# Fitting a nanobody to a charged helical surface

How does a protein grip a surface where charged and greasy side chains lie side by side? Covering a hydrocarbon patch pays, but taking water away from a neighboring charge costs energy unless a partner replaces it. That is our problem on a mostly helical site of a polymerase nucleotidyl transferase domain-containing protein from Synechococcales. Nothing here is measured: every structure and every effect on binding is predicted.

Here is the target: MTSIPPPLVTREALRAFTQRLVEHLAPQKVILFGSQARGRARWDSDADILVVMPFEGSSFEQRLTMLQVGASSFPVDLLLCRPEAAAQRYDWGDPFIREALDHGEVLHG

And here is our starting nanobody: QVQLVESGGGLVQAEGSLRLSCLVSGDVPLLLNVGWYRQAPGKQREFVARILGFITTRYADSVRGRFTISKDNSKKTLYLQMGSLQPEDTAVYYCRLVFRGDYWGQGTQVTVSS

Modelled complex:
Amino acid sequence: MTSIPPPLVTREALRAFTQRLVEHLAPQKVILFGSQARGRARWDSDADILVVMPFEGSSFEQRLTMLQVGASSFPVDLLLCRPEAAAQRYDWGDPFIREALDHGEVLHG
Amino acid sequence: QVQLVESGGGLVQAEGSLRLSCLVSGDVPLLLNVGWYRQAPGKQREFVARILGFITTRYADSVRGRFTISKDNSKKTLYLQMGSLQPEDTAVYYCRLVFRGDYWGQGTQVTVSS
Repeated sequence: MTSIPPPLVTREALRAFTQRLVEHLAPQKVILFGSQARGRARWDSDADILVVMPFEGSSFEQRLTMLQVGASSFPVDLLLCRPEAAAQRYDWGDPFIREALDHGEVLHG
Repeated sequence: QVQLVESGGGLVQAEGSLRLSCLVSGDVPLLLNVGWYRQAPGKQREFVARILGFITTRYADSVRGRFTISKDNSKKTLYLQMGSLQPEDTAVYYCRLVFRGDYWGQGTQVTVSS
């Protein structure tokens, strides 16, 4: 009689999160990857999101800023890269960057 | 309609202090990407200070330790506390907001005399 809860991560929620990032931070790319993009997510699965944008300072501080700005109601795992680093890590065979860029669902950019 | 209005500029002697304010009006829910820039006569506009998100600040090297940026989201106001002012700080100071594009204030003149 108890049904599985609706998913925490929805495309509507992802678009709202992405739009807030675009409005305040103007990222170059926002890409969903991982289980959500492959259609294998459970109702409680995280969202794996690659954001490509220039930024000053540490990746840790920038990632915190993006989480504050995006204000998601769902769990997000952010992979943040500068544009030059994304290209370089792709060439090096970084599995998360390659999965995102080759097979991810583009939310912006 | 988003508008930014600076205030608090003026003439001050070297080593003095000033506090600039920037009031943001219009449909802006939160000030999450805001900063101060300045332009001296005959020079390009240069970065002074910025807040990203709620608390992450960054300063130009030339003002670090002397200037403090802050904001009050409930009043939609951005501040710049300027201390230990020098003649080289003389410029028009502009506030900037990024929210669905770039918005700039009209500028406020700061003049530091010897």

Numbering runs sequentially along each chain, with no antibody scheme. At the outset, the binder's CDR1 loop touches target His24 and Val69, CDR2 reaches target Glu56 and Gln68, and CDR3 lies against target Glu23 and His24. Every swap is in the binder, and we compare each design with the baseline, the best design so far.

## Around CDR2

We begin with R50S, at an arginine that only grazes target Glu56. All told, this variant is predicted to bind more weakly. It has no reliable docked structure, and so faint a contact hardly explains the loss. The arginine may support the loop or offer a general attraction to an acidic surface.

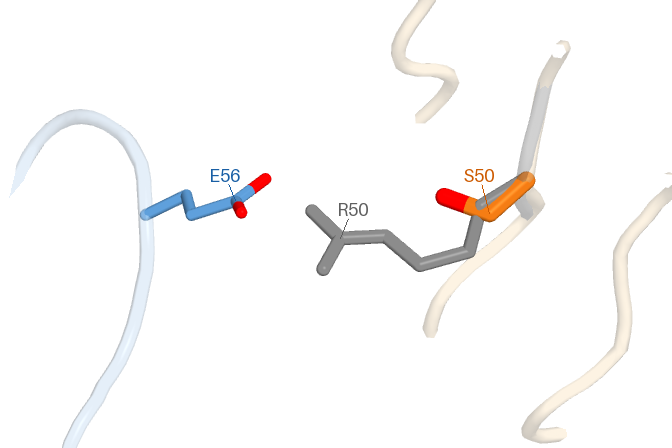
R50S, laid onto the baseline's pose near target Glu56, with the old side chain gray, the new one orange and target residues blue. In every panel, a dashed line is a polar contact in that particular model; the description keeps to bonds found in a majority of the models.

Next comes L52R, where the leucine lightly brushes target Leu25, Gln62 and Thr65. With this swap, the binder ends up with worse predicted binding. Its placement is uncertain, but a long, charged side chain plausibly fits poorly where a compact hydrocarbon sat.

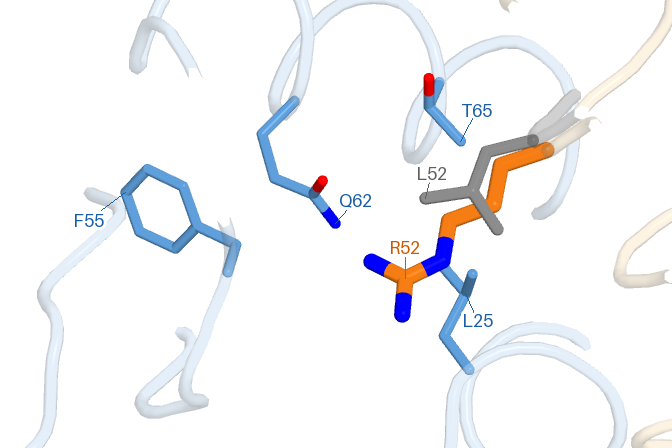
L52R beside target Leu25, Phe55, Gln62 and Thr65.

## CDR3, alone and with CDR2

Binder Phe99 rests against target Glu23 and His24, and F99I trades its ring for a branched chain. Predicted affinity goes down. We get no trustworthy geometry, though the result suggests that being hydrophobic is not enough here, and that a flat face matters.

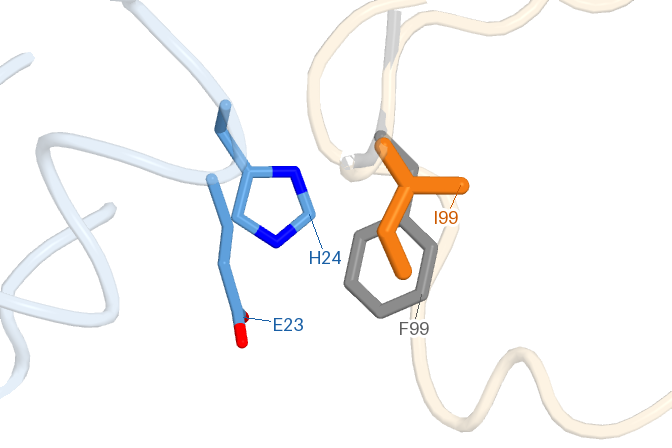
F99I beside target Glu23 and His24.

F99G takes the same side chain away from those two target residues altogether. All told, the variant is expected to bind far more weakly, again without a settled pose. Glycine offers no side chain to pack and may also loosen the loop.

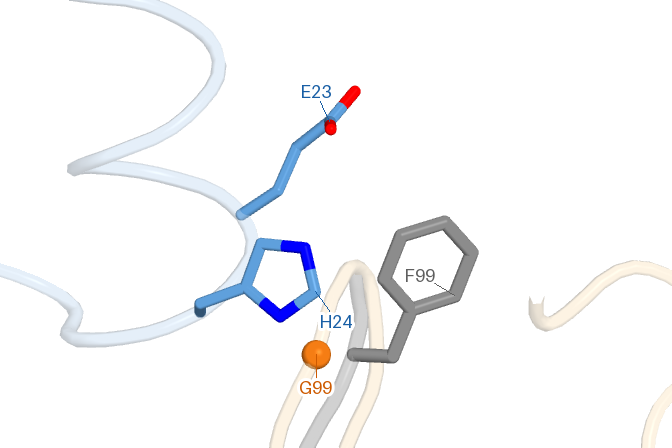
F99G, overlaid on the baseline's pose, with target Glu23 and His24.

Now take R58N with F99Y. Binder Arg58 lies against target Glu56 and forms a salt bridge with it, while Phe99 is the ring we just met. As for this pair, the binder ends up binding worse in the prediction, with no dependable structure. Losing the salt bridge is a plausible cause, but this design cannot separate the swaps.

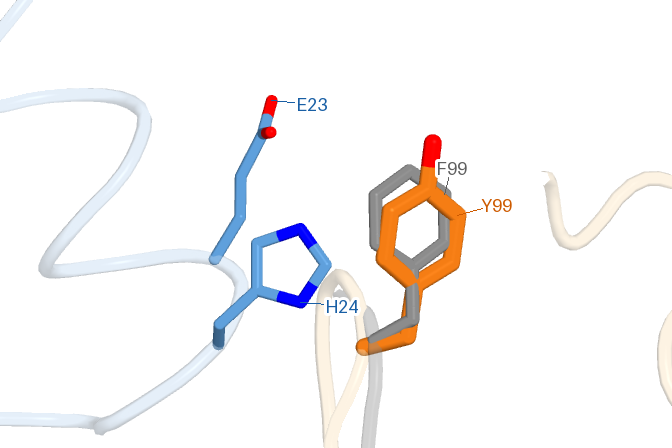
F99Y beside target Glu23 and His24.

Another pairing is R50S with F99W, which removes the arginine near target Glu56 and enlarges the ring against target Glu23 and His24. Predicted affinity falls, and the docking is unresolved. Since R50S is unfavorable alone, we learn little about tryptophan. Our baseline is still the starting nanobody.

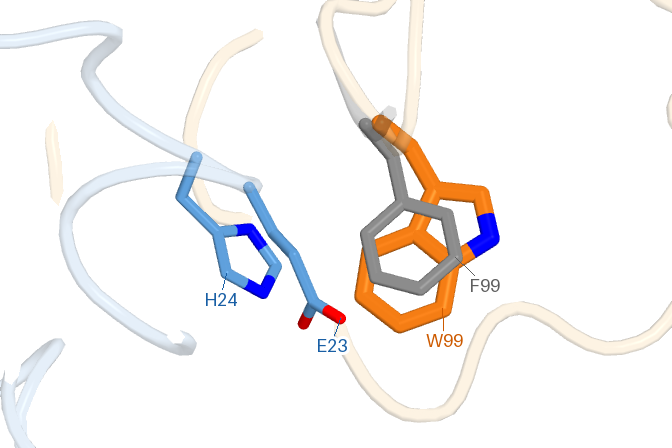
F99W, placed on the baseline's pose, with target Glu23 and His24.

## CDR1 and CDR2 against the helices

Consider L30E with T56F. Binder Leu30 makes only glancing contact with target His24, as binder Thr56 does with target Thr65. All told, this variant is predicted to bind more strongly, and both swaps enter the baseline.

The new Glu30 forms a salt bridge with target Arg20, and the new Phe56 lies against target Glu61 and Leu64. A ring can cover both a leucine and the hydrocarbon stem of a glutamate. Each swap turns a marginal contact into a chemically sensible one, so either or both could supply the gain.

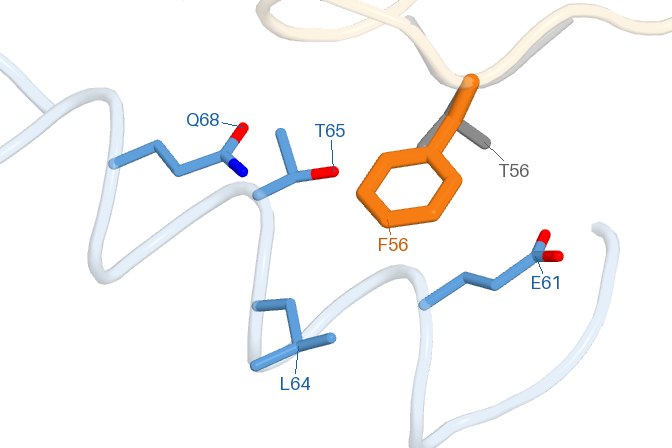
T56F among target Glu61, Leu64, Thr65 and Gln68.

## CDR3 around target Glu23

R100H changes a residue that holds target Glu23 through a backbone-to-backbone hydrogen bond, packing and a salt bridge. Here the binder ends up with poorer computed binding. His100 keeps the backbone bond and the packing, but makes a hydrogen bond in place of the salt bridge. Histidine is mostly uncharged at neutral pH, so we can infer that this glutamate prefers a full positive charge.

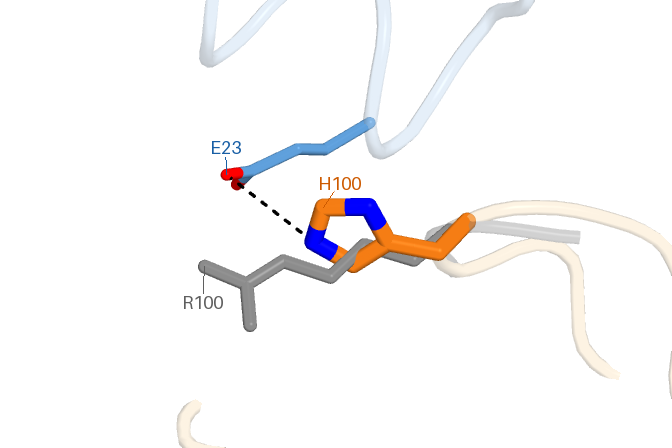
R100H beside target Glu23.

Nearby, V98F replaces a valine that scarcely reaches target Glu23 and His24. Predicted affinity goes up, and Phe98 joins the baseline. The ring settles against both residues and extends to target Ala26, just past the helix. This is a lone swap, so it earns the credit, probably by filling space that valine leaves open.

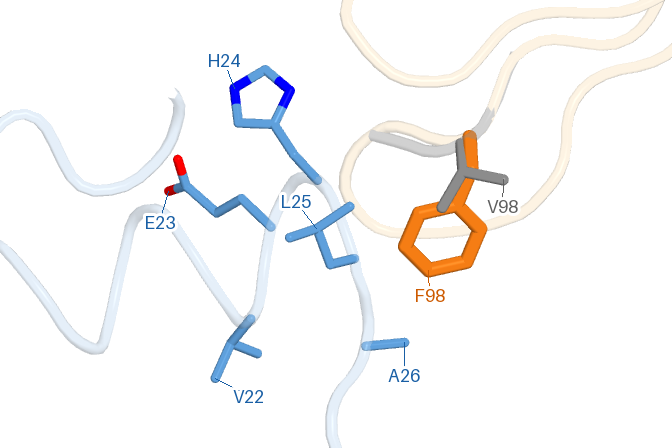
V98F along target Val22, Glu23, His24, Leu25 and Ala26.

## Across CDR2 and CDR3

In this baseline, binder Leu52 sits against target Thr65, and L52N puts a polar group of similar size there. All told, the variant is modelled as binding more weakly. Asn52 keeps that contact and even adds a hydrogen bond to target Gln62, so the contacts alone don't explain the drop. Perhaps the bond fails to repay the cost of stripping water from the amide.

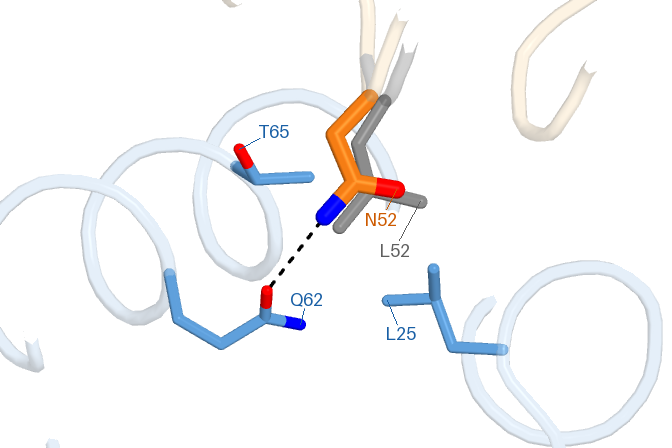
L52N beside target Leu25, Gln62 and Thr65.

Now combine L52V with R100G, shortening the leucine on target Thr65 and removing the arginine side chain on target Glu23. The binder ends up with far worse predicted binding. Val52 still meets the threonine, but Gly100 retains only the backbone hydrogen bond, and a new salt bridge from binder Arg50 to target Glu56 does not compensate. The missing Arg100 side chain is the likelier cause, though valine may contribute.

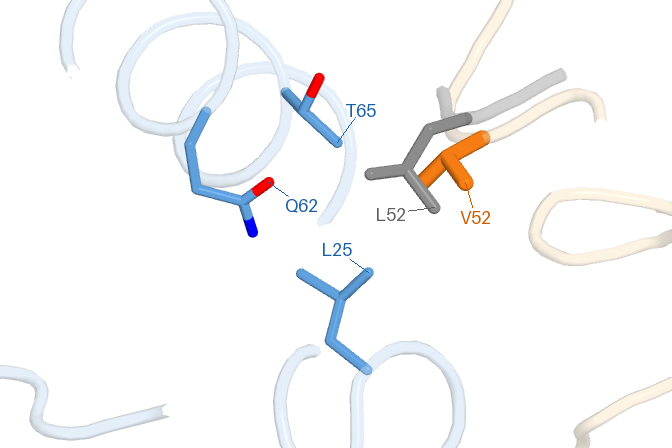
L52V beside target Leu25, Gln62 and Thr65.

The next design carries R50S, F98T and R100T. In the baseline, binder Arg50 hydrogen-bonds to the backbone of target Glu56, Phe98 covers target Glu23, His24 and Ala26, and Arg100 pairs with that same Glu23. Predicted affinity drops steeply, and no convincing pose emerges. Small polar side chains presumably cannot replace a ring and two charges, but we cannot apportion the loss.

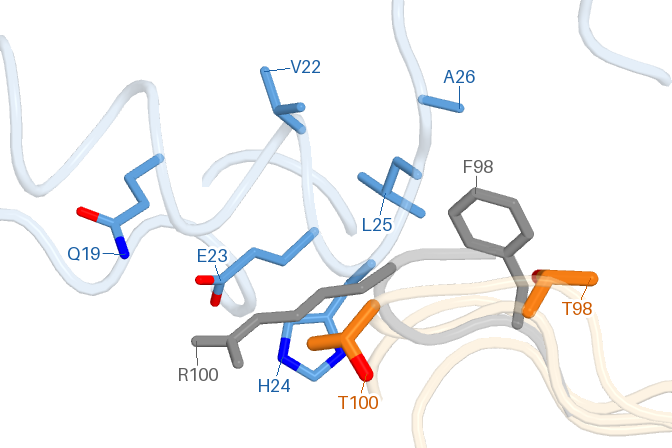
F98T and R100T, superimposed on the baseline's pose, with target Gln19 and Val22 through Ala26.

Here is F99Y by itself, adding a hydroxyl to the ring on target Glu23 and His24. All told, the variant is predicted to bind about as well as before, and the baseline keeps Phe99. Tyrosine touches the same two residues, which fits the idea that the ring does the work.

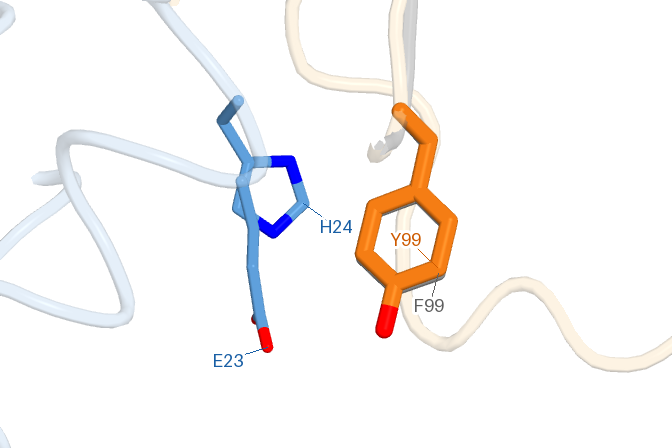
F99Y with target Glu23 and His24.

Then we have L52W, F56H and F98A together. The old residues contact, respectively, target Thr65, target Glu61 and Leu64, and target Glu23, His24 and Ala26. As for this trio, the binder is expected to end up binding far worse. Without a credible structure, crowding by tryptophan, the polarity of histidine and the gap left by alanine all remain possible reasons.

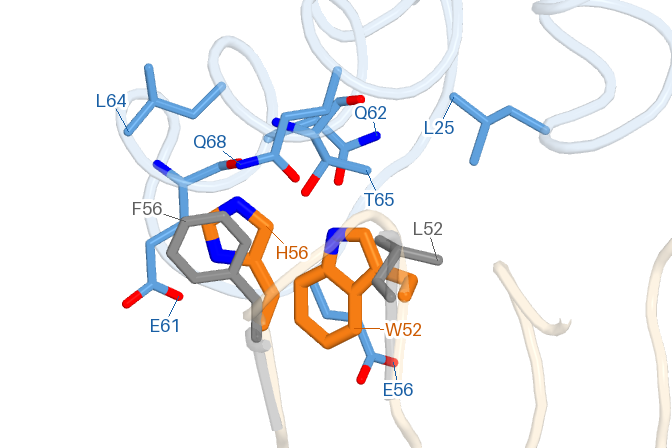
L52W and F56H, set on the baseline's pose, with target residues including Leu25, Glu61, Leu64 and Thr65.

## CDR1 and the aromatic contacts

Take P29D, F54Y and F99Y. Binder Pro29 has no steady partner, Phe54 leans on target Gln68, and Phe99 lies on target Glu23 and His24. Predicted affinity rises, and all three swaps carry forward.

Both tyrosines keep the existing packing. The new Asp29 forms a salt bridge with target Arg20 and a hydrogen bond to target His24, although it also sits near the like charge of target Glu23. Those new bonds are a tempting explanation, since F99Y alone changes little, but nothing separates P29D from F54Y.

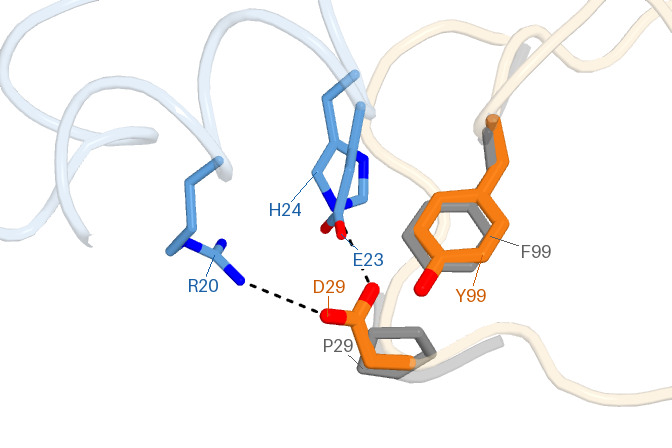
F99Y and P29D with target Arg20, Glu23 and His24.

Now pair E30G with F98V, changing the glutamate that bridges to target Arg20 and the ring over target Glu23, His24 and Ala26. All told, this variant is predicted to bind far more weakly, so the baseline stands. Gly30 merely skims target His24, and Val98 hardly reaches target Glu23 and His24. Binder Asp29 also loses its hydrogen bond to that histidine, along with its closeness to target Glu23. The loss probably reflects several contacts weakening together.

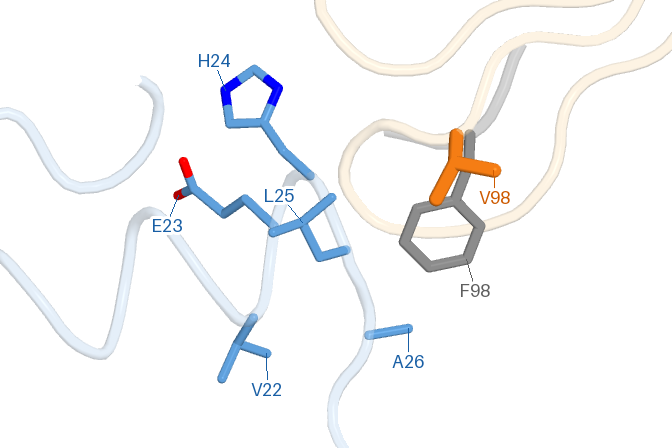
F98V along target Val22 through Ala26.

## The whole interface

The best design overall carries P29D, L30E, F54Y, T56F, V98F and F99Y. It is predicted to bind far better than the starting nanobody, with moderate confidence in the modelled interface.

Its sequence is: QVQLVESGGGLVQAEGSLRLSCLVSGDVDELLNVGWYRQAPGKQREFVARILGYIFTRYADSVRGRFTISKDNSKKTLYLQMGSLQPEDTAVYYCRLFYRGDYWGQGTQVTVSS

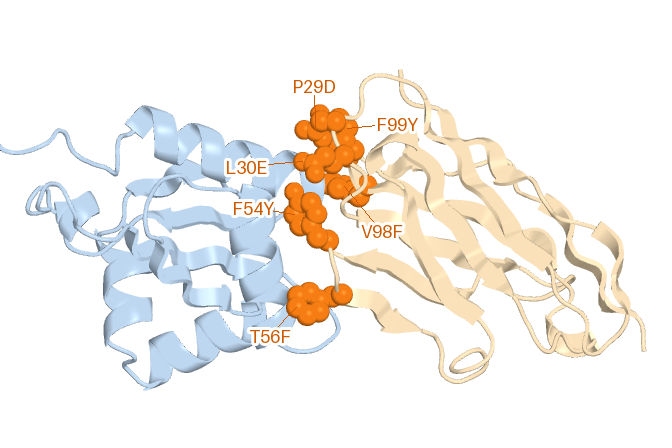
The final complex, with the target pale blue, the binder pale orange and side chains that differ from the start as orange spheres.

So what does this target want? Around target Glu23 and His24, the predictions favor rings beside a positive charge: phenylalanine at binder position 98, phenylalanine or tyrosine at 99, and arginine at 100. Single swaps support each choice, and they also favor keeping binder Arg50 and Leu52.

On evidence from combined swaps, the predictions favor acidic side chains at binder positions 29 and 30, facing target Arg20, and phenylalanine at 56, over target Glu61 and Leu64. A ring at binder position 54 covers target Gln68, while binder Leu32 and Asn33 hold target His24, although neither of those two is varied.

The predictions argue against shrinking the binder's side chains at 98 through 100, giving up the charge at 100, or putting arginine or asparagine at 52, where even an added hydrogen bond does not make up for the leucine.